Mutations at the interface of a nanobody and a GNAT-family acetyltransferase

The target is a GNAT-family acetyltransferase from Bacillota, possibly a single domain of it: MEIYEVEKRTAQLLTSLLDIWEGSVRATHHFLSDAEIDRIREYVPQALTGVKHLIVAKNDRGEPVAFMGTDLDEQGDPYPLLYMKLM

The starting binder is a nanobody of 124 residues: QVQLQQSGGGLVQAGGSLRLSCAASGRTSRIIVTGWFRQAPGKEREFVGGIFLPIDLPTYADSVRGRFTISRDDAKATVYLQMNSLKPEDTAVYYCATLHNLGFFDSPEAYRIWGQGTQVTVSS

The predicted pose of the binder on its target:
């Protein structure tokens, strides 16, 4: 398991992170309808591109399995949300 | 950092209306979600509704859907809870809270920054 800060946010990476985000949200946000999740999903790539620091965990095969974002002021959000691939 | 100031509560007859305000100050541009919760005496804090601000997407708990509306005034960094057709069971202290992460939660534990609370009392 390796944790790193992303230097280049490629389209392939963002697609992988979006899938992690969606899987996590569908498992934990039962009050949101499928339609509501789909609408928020359209925004998520913009947020992943715009967050100051993007931190990714990858498995031994180099596949992303978790991520979090943090903001400009090093201090970031007090409780940045970690999204994890669920099985 | 962000502070939340609430206003607009009070006493109202059943069937009446109230509008609650949640005014944010500080670094408000980082707010992603404003949520509304309520707590009746002897009960746990429960989700009422919230708004995912980047796309203006409100959602509501089933108990208030169709009666409550969430809106915002971005220039004032203020979110409103318009409560119509109020019932005695809506009596509670109402709280707003903010979430700065990519998420939209109905659990109070996910929210870090809270308003001070506003009493709403609905008489029969």
């Amino acid at each position: 398991m390796e944790i790193y800060e992303v230097e280049k946010r490629t389209a392939q990476l963002l697609t992988s992170l979006l899938d992690i985000w969606e899987g996590s949200v569908r498992a934990t946000h039962h009050f949101l309808s499928d339609a509501e999740i789909d609408r928020i999903r359209e925004y998520v790539p913009q947020a992943l591109t715009g967050v100051k620091h993007l931190i990714v965990a990858k498995n031994d095969r180099g596949e992303p399995v978790a991520f979090m974002g943090t903001d400009l002021d090093e201090q970031g959000d007090p409780y940045p949300l970690l999204y994890m691939k669920l099985m | 950092q962000v502070q939340l100031q609430q206003s607009g509560g009070g006493l109202v007859q059943a069937g009446g209306s109230l509008r609650l305000s949640c005014a944010a100050s500080g670094r408000t541009s980082r707010i992603i979600v404003t949520g509304w919760f309520r707590q009746a005496p002897g009960k746990e804090r429960e989700f009422v509704g919230g708004i995912f601000l980047p796309i203006d997407l409100p959602t509501y708990a089933d108990s208030v859907r169709g009666r409550f509306t969430i809106s915002r005034d971005d220039a004032k960094a203020t979110v409103y809870l318009q409560m119509n057709s109020l019932k005695p069971e809506d009596t509670a202290v109402y709280y707003c809270a903010t979430l700065h992460n990519l998420g939209f939660f109905d659990s109070p534990e996910a929210y870090r920054i809270w308003g001070q609370g506003t009493q709403v009392t609905v008489s029969s």

Numbering runs sequentially along each chain rather than by an antibody scheme. All structures and binding effects are computational predictions, with no experimental measurement behind them.

The site on the target includes a helical face bearing Glu36, Arg39, Ile40 and Tyr43, a loop bearing His29, Phe31 and Leu32, and strand residues Asp71 and Tyr79 to Met84. The binder's CDR2 lies against the helix, CDR3 reaches the loop and strand, and CDR1 approaches Asp71. All mutations are in the binder.

The first mutant combines Arg27Val, Leu57Glu and Asp106Tyr. Arg27 forms a salt bridge with the target's Asp73, Leu57 rests on its Glu36, Arg39 and Ile40, and Asp106 touches its Phe31. The mutations are expected to weaken the complex greatly. No reliable binding position emerges, perhaps because a salt bridge is removed while a carboxylate is placed beside Glu36.

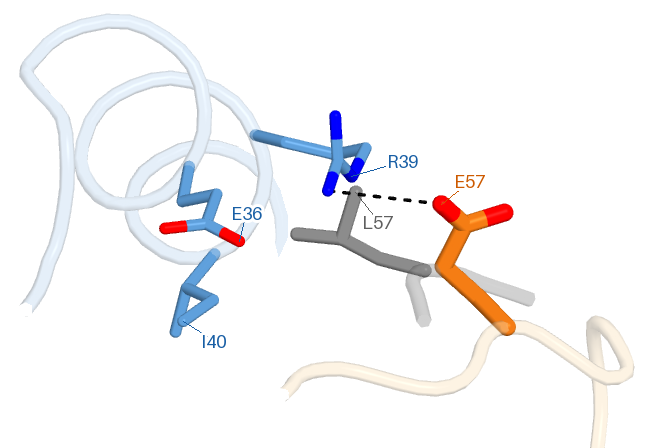
Leu57Glu near Glu36, Arg39 and Ile40, with the old side chain in gray, the new in orange and target residues in blue. Here and below, any dashes link polar atoms that lie close in one sampled model; the description keeps to bonds found in a majority of the models.

The next mutant carries Val33Ile, Leu99Lys and Asn101His. Only Asn101 has steady contacts, hydrogen bonding to the backbone of the target's Tyr79 and touching Pro80 and Leu81. Introducing these mutations brings a predicted decline in binding. The binder's placement becomes uncertain; histidine may not reproduce the amide's bonding geometry, though the other mutations could also contribute.

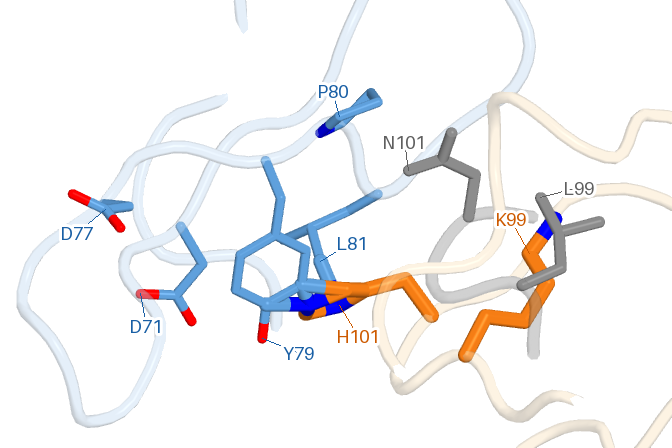
Asn101His and Leu99Lys with the target's Asp71, Asp77 and Tyr79 to Leu81.

Leu57Trp, Gly103Thr and Phe105Thr alter the leucine on the target's helix, a glycine whose backbone bonds to its Tyr83, and a ring lying against its His29 and Leu81. Against the best design so far, the computed outcome is strongly negative. No dependable complex forms in the model. Threonine may restrict the loop at 103 and cover too little surface at 105.

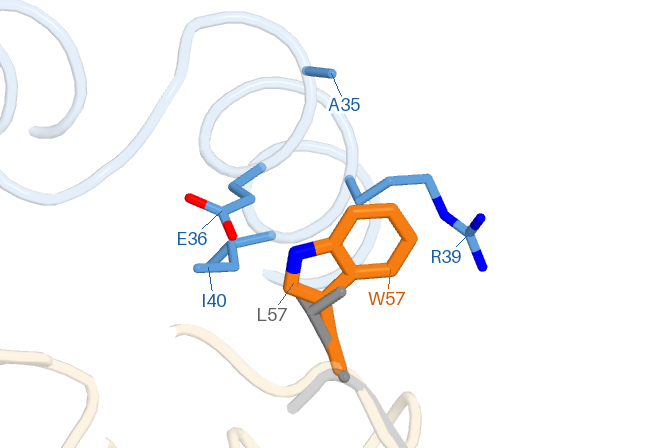
Leu57Trp beside the target's Ala35, Glu36, Arg39 and Ile40.

Phe52Ser and Asn101Gly replace a ring resting on the target's Ile40 and Tyr43 and the amide bonded to its strand. The pair is expected to weaken the complex severely. With no convincing arrangement to inspect, the simplest inference is that nonpolar contact and a hydrogen bond are lost together.

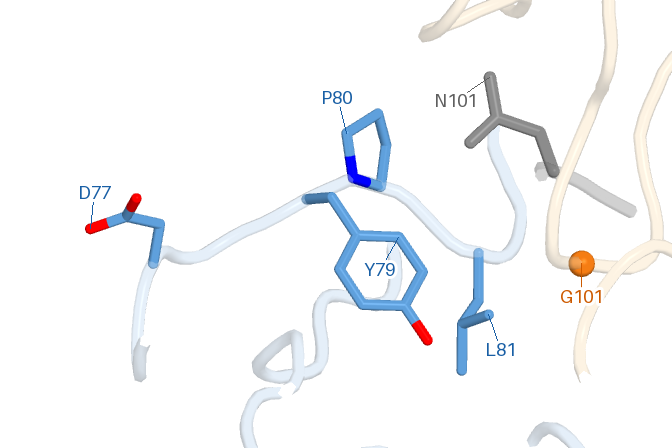
Asn101Gly with the target's Asp77, Tyr79, Pro80 and Leu81.

Ile55Pro and Arg112Trp change residues touching, respectively, the target's Arg39 and Ile40 and its Pro78 and Tyr79. Introducing them gives a steep predicted decline in binding. The binder finds no clear position. Proline could distort CDR2, and a rigid indole may fit poorly where a flexible arginine lay.

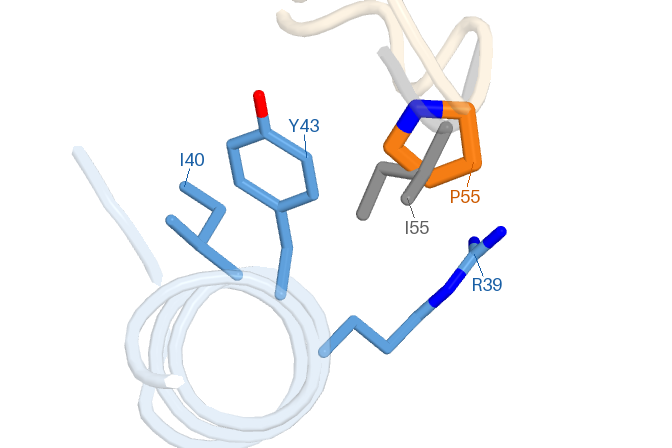
Ile55Pro, laid onto the earlier design's pose, with the target's Arg39, Ile40 and Tyr43.

Thr59Asn is paired with Asn101Tyr. Thr59 touches the target's Phe31 and Leu32 and hydrogen bonds to Glu36, while Asn101 bonds to its Tyr79 backbone. The computed comparison is negative for binding. Asn59 retains only Leu32, and Tyr101 lies along the target's Pro80 to Leu82 without the hydrogen bond. The binder's Leu102 gains contact with Trp21 and Ile40, but this apparently does not repay the lost bonds and packing.

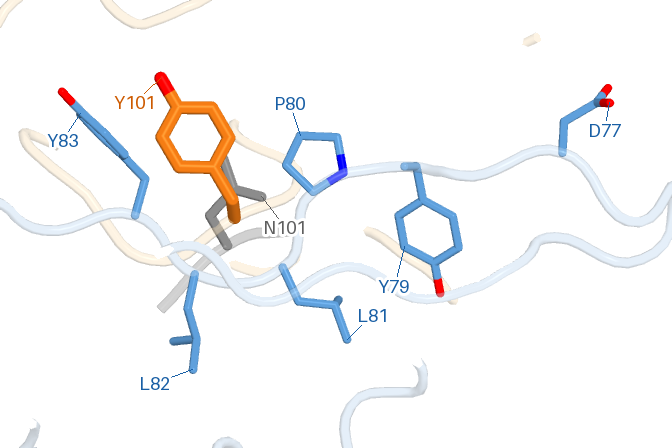
Asn101Tyr beside the target's Asp77 and Tyr79 to Tyr83.

Leu57Ile, Pro58Glu and Thr59Leu rewrite a stretch of CDR2 facing the target's helix and loop, in which Pro58 only grazes Glu36. They are expected to weaken the complex greatly. No trustworthy placement results. Repulsion between Glu58 and the target's Glu36 is plausible, as is a poor fit of the reshaped neighbours.

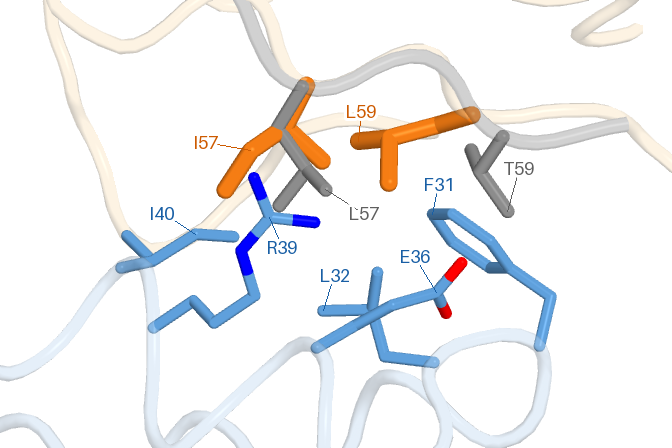
Thr59Leu and Leu57Ile with the target's Phe31, Leu32, Glu36, Arg39 and Ile40.

Pro54Leu and Arg112Asn replace a proline against the target's Tyr43 and the arginine against its Pro78 and Tyr79. Introducing both produces a large predicted decline in binding. The complex is left undefined. Asparagine may be too short to reach Tyr79, but its effect cannot be separated from the change in CDR2.

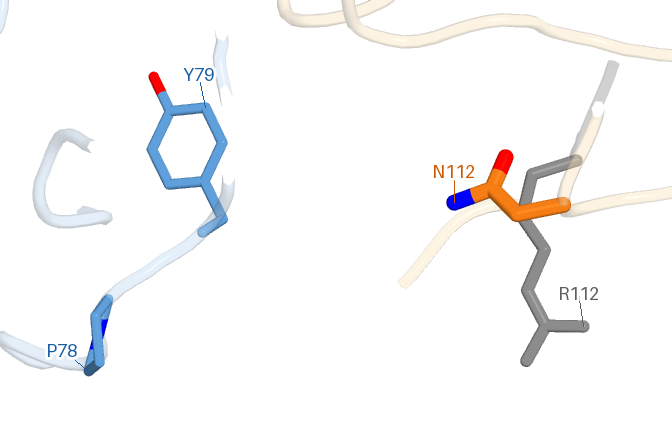
Arg112Asn with the target's Pro78 and Tyr79.

Phe52Leu and Pro58Ala shrink the residue on the target's Ile40 and Tyr43 and the one at the edge of Glu36. The computed outcome is positive for binding, and this becomes the best design so far. Leu52 keeps both contacts as the binder shifts. Ile55 now reaches the target's Tyr43, and framework Arg65 gains a salt bridge with Glu36 and a hydrogen bond to the Phe31 backbone, although Arg30 loses its bridge to Asp73. A smaller, still nonpolar side chain and a freer backbone may together let CDR2 settle better.

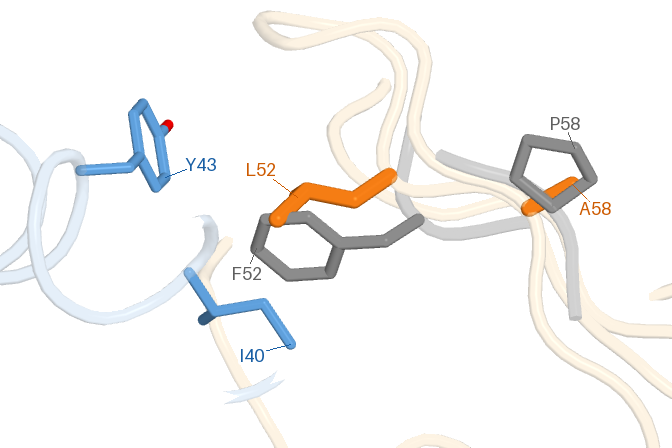
Phe52Leu and Pro58Ala with the target's Ile40 and Tyr43.

Thr59Ile and His100Tyr replace residues that hydrogen bond to the target's Glu36 and Glu74, respectively. They are expected to strengthen the complex, and both are carried forward. Ile59 lies against the target's Phe31, Leu32 and Glu36, whereas Tyr100 has no steady partner. Nearby, the binder's Asn101 and Gly103 gain bonds to the backbones of Ala47 and Leu81. Isoleucine keeps threonine's branched shape while adding nonpolar surface, which may suit this patch, though neither mutation is tested alone.

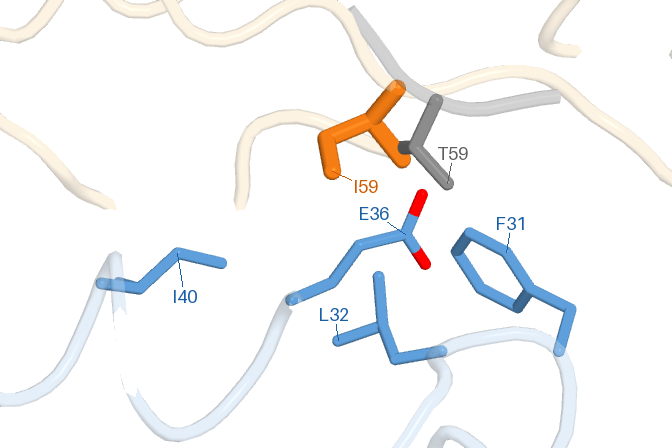
Thr59Ile with the target's Phe31, Leu32, Glu36 and Ile40.

Leu53Trp, Leu57Met and Tyr100His follow. Leu57 now touches the target's Arg39 and Ile40, and the other two have no steady contact. Introducing the three gives a predicted improvement in binding, making this the best design so far. The binder shifts again. Met57 spans the target's Glu36, Arg39 and Ile40, while Trp53 makes no lasting contact. The restored His100 hydrogen bonds to the target's Tyr79, touches Leu81 and pairs backbone to backbone with Leu82, and Arg30 gains contacts with Leu72 and Tyr79. The benefit may come from methionine's flexible reach together with the new fit along the strand.

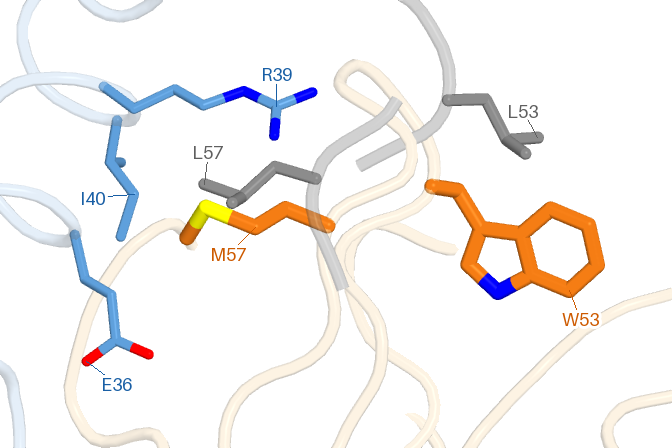
Leu57Met and Leu53Trp with the target's Glu36, Arg39 and Ile40.

Arg30Lys is combined with Ile55Tyr. Arg30 forms a salt bridge with the target's Asp71, bonds to the Leu72 backbone and leans on Tyr79; Ile55 sits among its Arg39, Ile40 and Tyr43. The computed outcome is strongly negative. No reliable arrangement is found. Lysine keeps the charge but lacks arginine's broad hydrogen-bonding head, and tyrosine may crowd the helix.

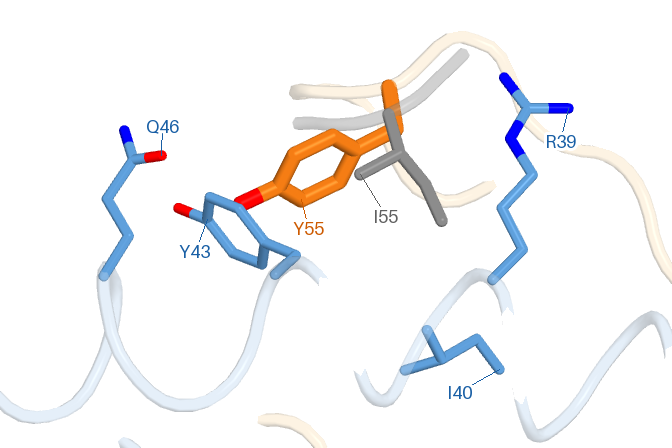
Ile55Tyr, laid onto the earlier design's pose, with the target's Arg39, Ile40, Tyr43 and Gln46.

Arg30His and Leu52Ala alter the same arginine and the leucine on the target's Ile40. They are expected to weaken the complex severely. The binder's position is again unresolved. Histidine is shorter and mostly neutral, and alanine, like serine earlier, is probably too small to cover Ile40.

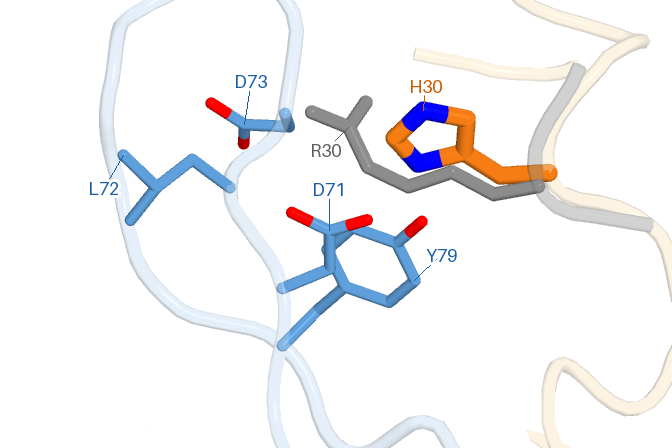
Arg30His with the target's Asp71, Leu72, Asp73 and Tyr79.

Pro54Arg and Asp56Glu change the proline on the target's Tyr43 and an aspartate with no steady partner. Introducing them brings essentially no predicted shift in binding, and they are not kept. Arg54 still rests on Tyr43, and Glu56 only brushes the target's Arg39. Proline therefore seems dispensable here, at least in this combination.

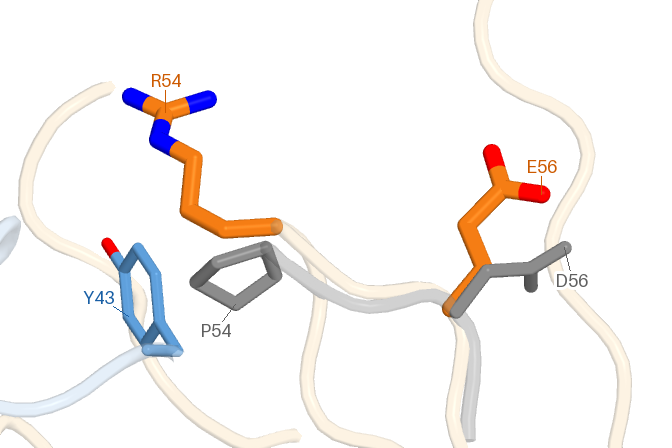
Pro54Arg and Asp56Glu with the target's Tyr43.

Arg27Leu, Arg30Val and Ile32Val alter CDR1, where Arg30 holds the target's Asp71 and the other two make glancing contact with its Glu74 and Leu81. The computed comparison is strongly negative for binding. Leu27 and Val30 have no steady contacts, Val32 meets the target's Tyr43, and the binder moves, breaking the backbone bonds that His100 and Asn101 make to Leu82 and Tyr83. Arg30 may thus help hold CDR3 in register.

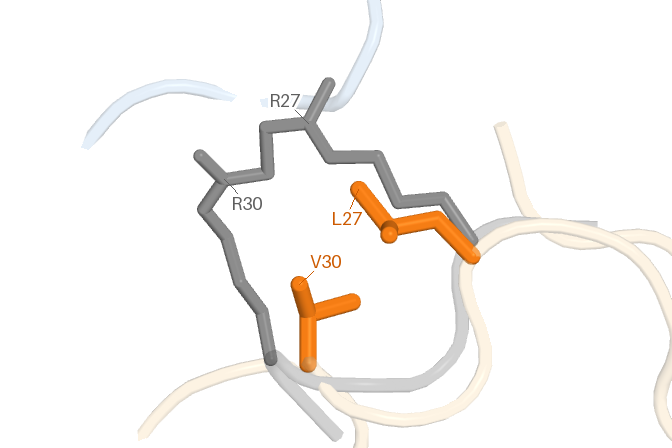
Arg30Val and Arg27Leu, with the old binder laid onto the new pose and no target residue close enough to draw.

Ile32Asp, Gly103Tyr and Phe105Asn come next. Ile32 and Gly103 only skim the target, whereas Phe105 now lies against its His29, Leu32 and Ile40 and bonds to His29 through the backbone. The mutations are expected to weaken the complex greatly. Tyr103 reaches the target's Met84, but Asp32 and Asn105 make no steady contact, and Arg65 loses its bonds to Phe31 and Glu36. A small polar residue probably cannot fill the ring's largely nonpolar seat.

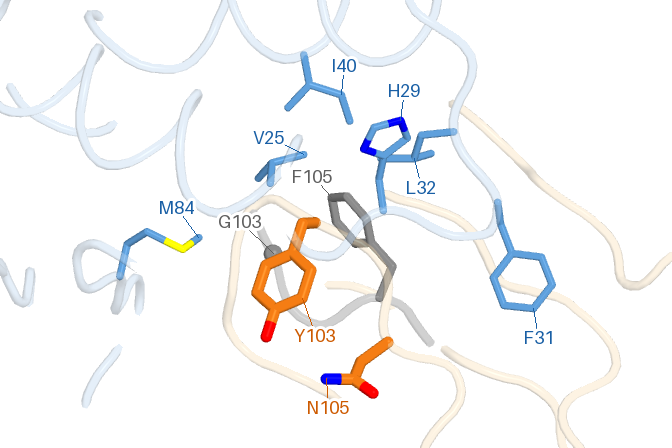
Phe105Asn and Gly103Tyr with the target's Val25, His29, Phe31, Leu32, Ile40 and Met84.

Phe104Val and Arg112Glu replace a ring on the target's Tyr83 and Met84, backbone-bonded to His29, and the arginine on its Tyr79. Introducing them yields a large predicted decline in binding. Val104 touches only His29, Glu112 loses steady contact, and His100 no longer pairs with the target's Leu82. Both replacements are shorter, which may leave CDR3 poorly supported along the strand.

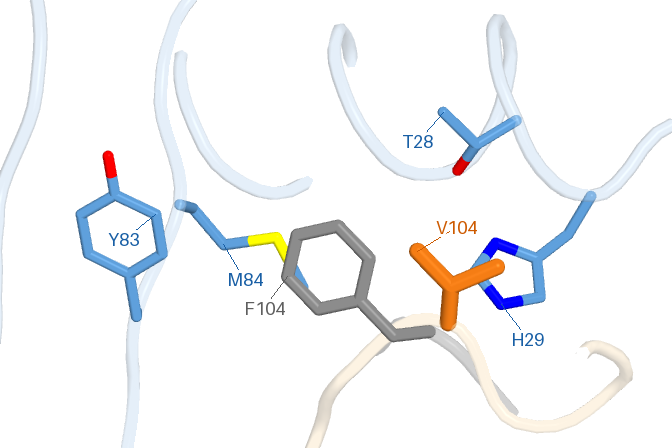
Phe104Val with the target's Thr28, His29, Tyr83 and Met84.

The best design overall carries Phe52Leu, Leu53Trp, Leu57Met, Pro58Ala and Thr59Ile, with histidine back at 100. It is predicted to bind far better than the starting nanobody, through a confidently modelled interface.

Its sequence is: QVQLQQSGGGLVQAGGSLRLSCAASGRTSRIIVTGWFRQAPGKEREFVGGILWPIDMAIYADSVRGRFTISRDDAKATVYLQMNSLKPEDTAVYYCATLHNLGFFDSPEAYRIWGQGTQVTVSS

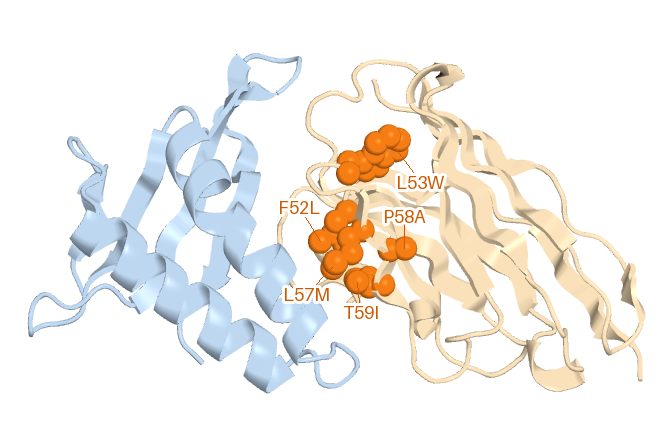
The final complex, with the target in pale blue, the binder in pale orange and side chains that differ from the start as orange spheres.

Because every mutant combines mutations, preferences at single positions remain inferences. Against the target's helix and adjoining loop, the predictions favor medium-sized nonpolar side chains: Leu52 on Ile40, Ile55 and Met57 across Arg39 and Ile40, and Ile59 on Leu32, with framework Arg65 answering the charge of Glu36. Position 54 appears more tolerant. Along the strand they favor the hydrogen bonding of His100 and Asn101, flanked by Arg30 at the target's Asp71 and Arg112 on its Tyr79. Leu102 covers the target's Tyr43, Val44 and Leu82, while the aromatic Phe104 meets Tyr83 and Met84, and Phe105 meets His29, Leu32 and Ile40.

The predictions argue against very small residues at 52, proline or bulky rings at 55, bulky rings at 57, acidic residues at 57 or 58, and small replacements for Phe104 or Phe105. They also favor keeping Arg30, Asn101, Gly103 and Arg112, since every mutant altering one of them is predicted to bind less well.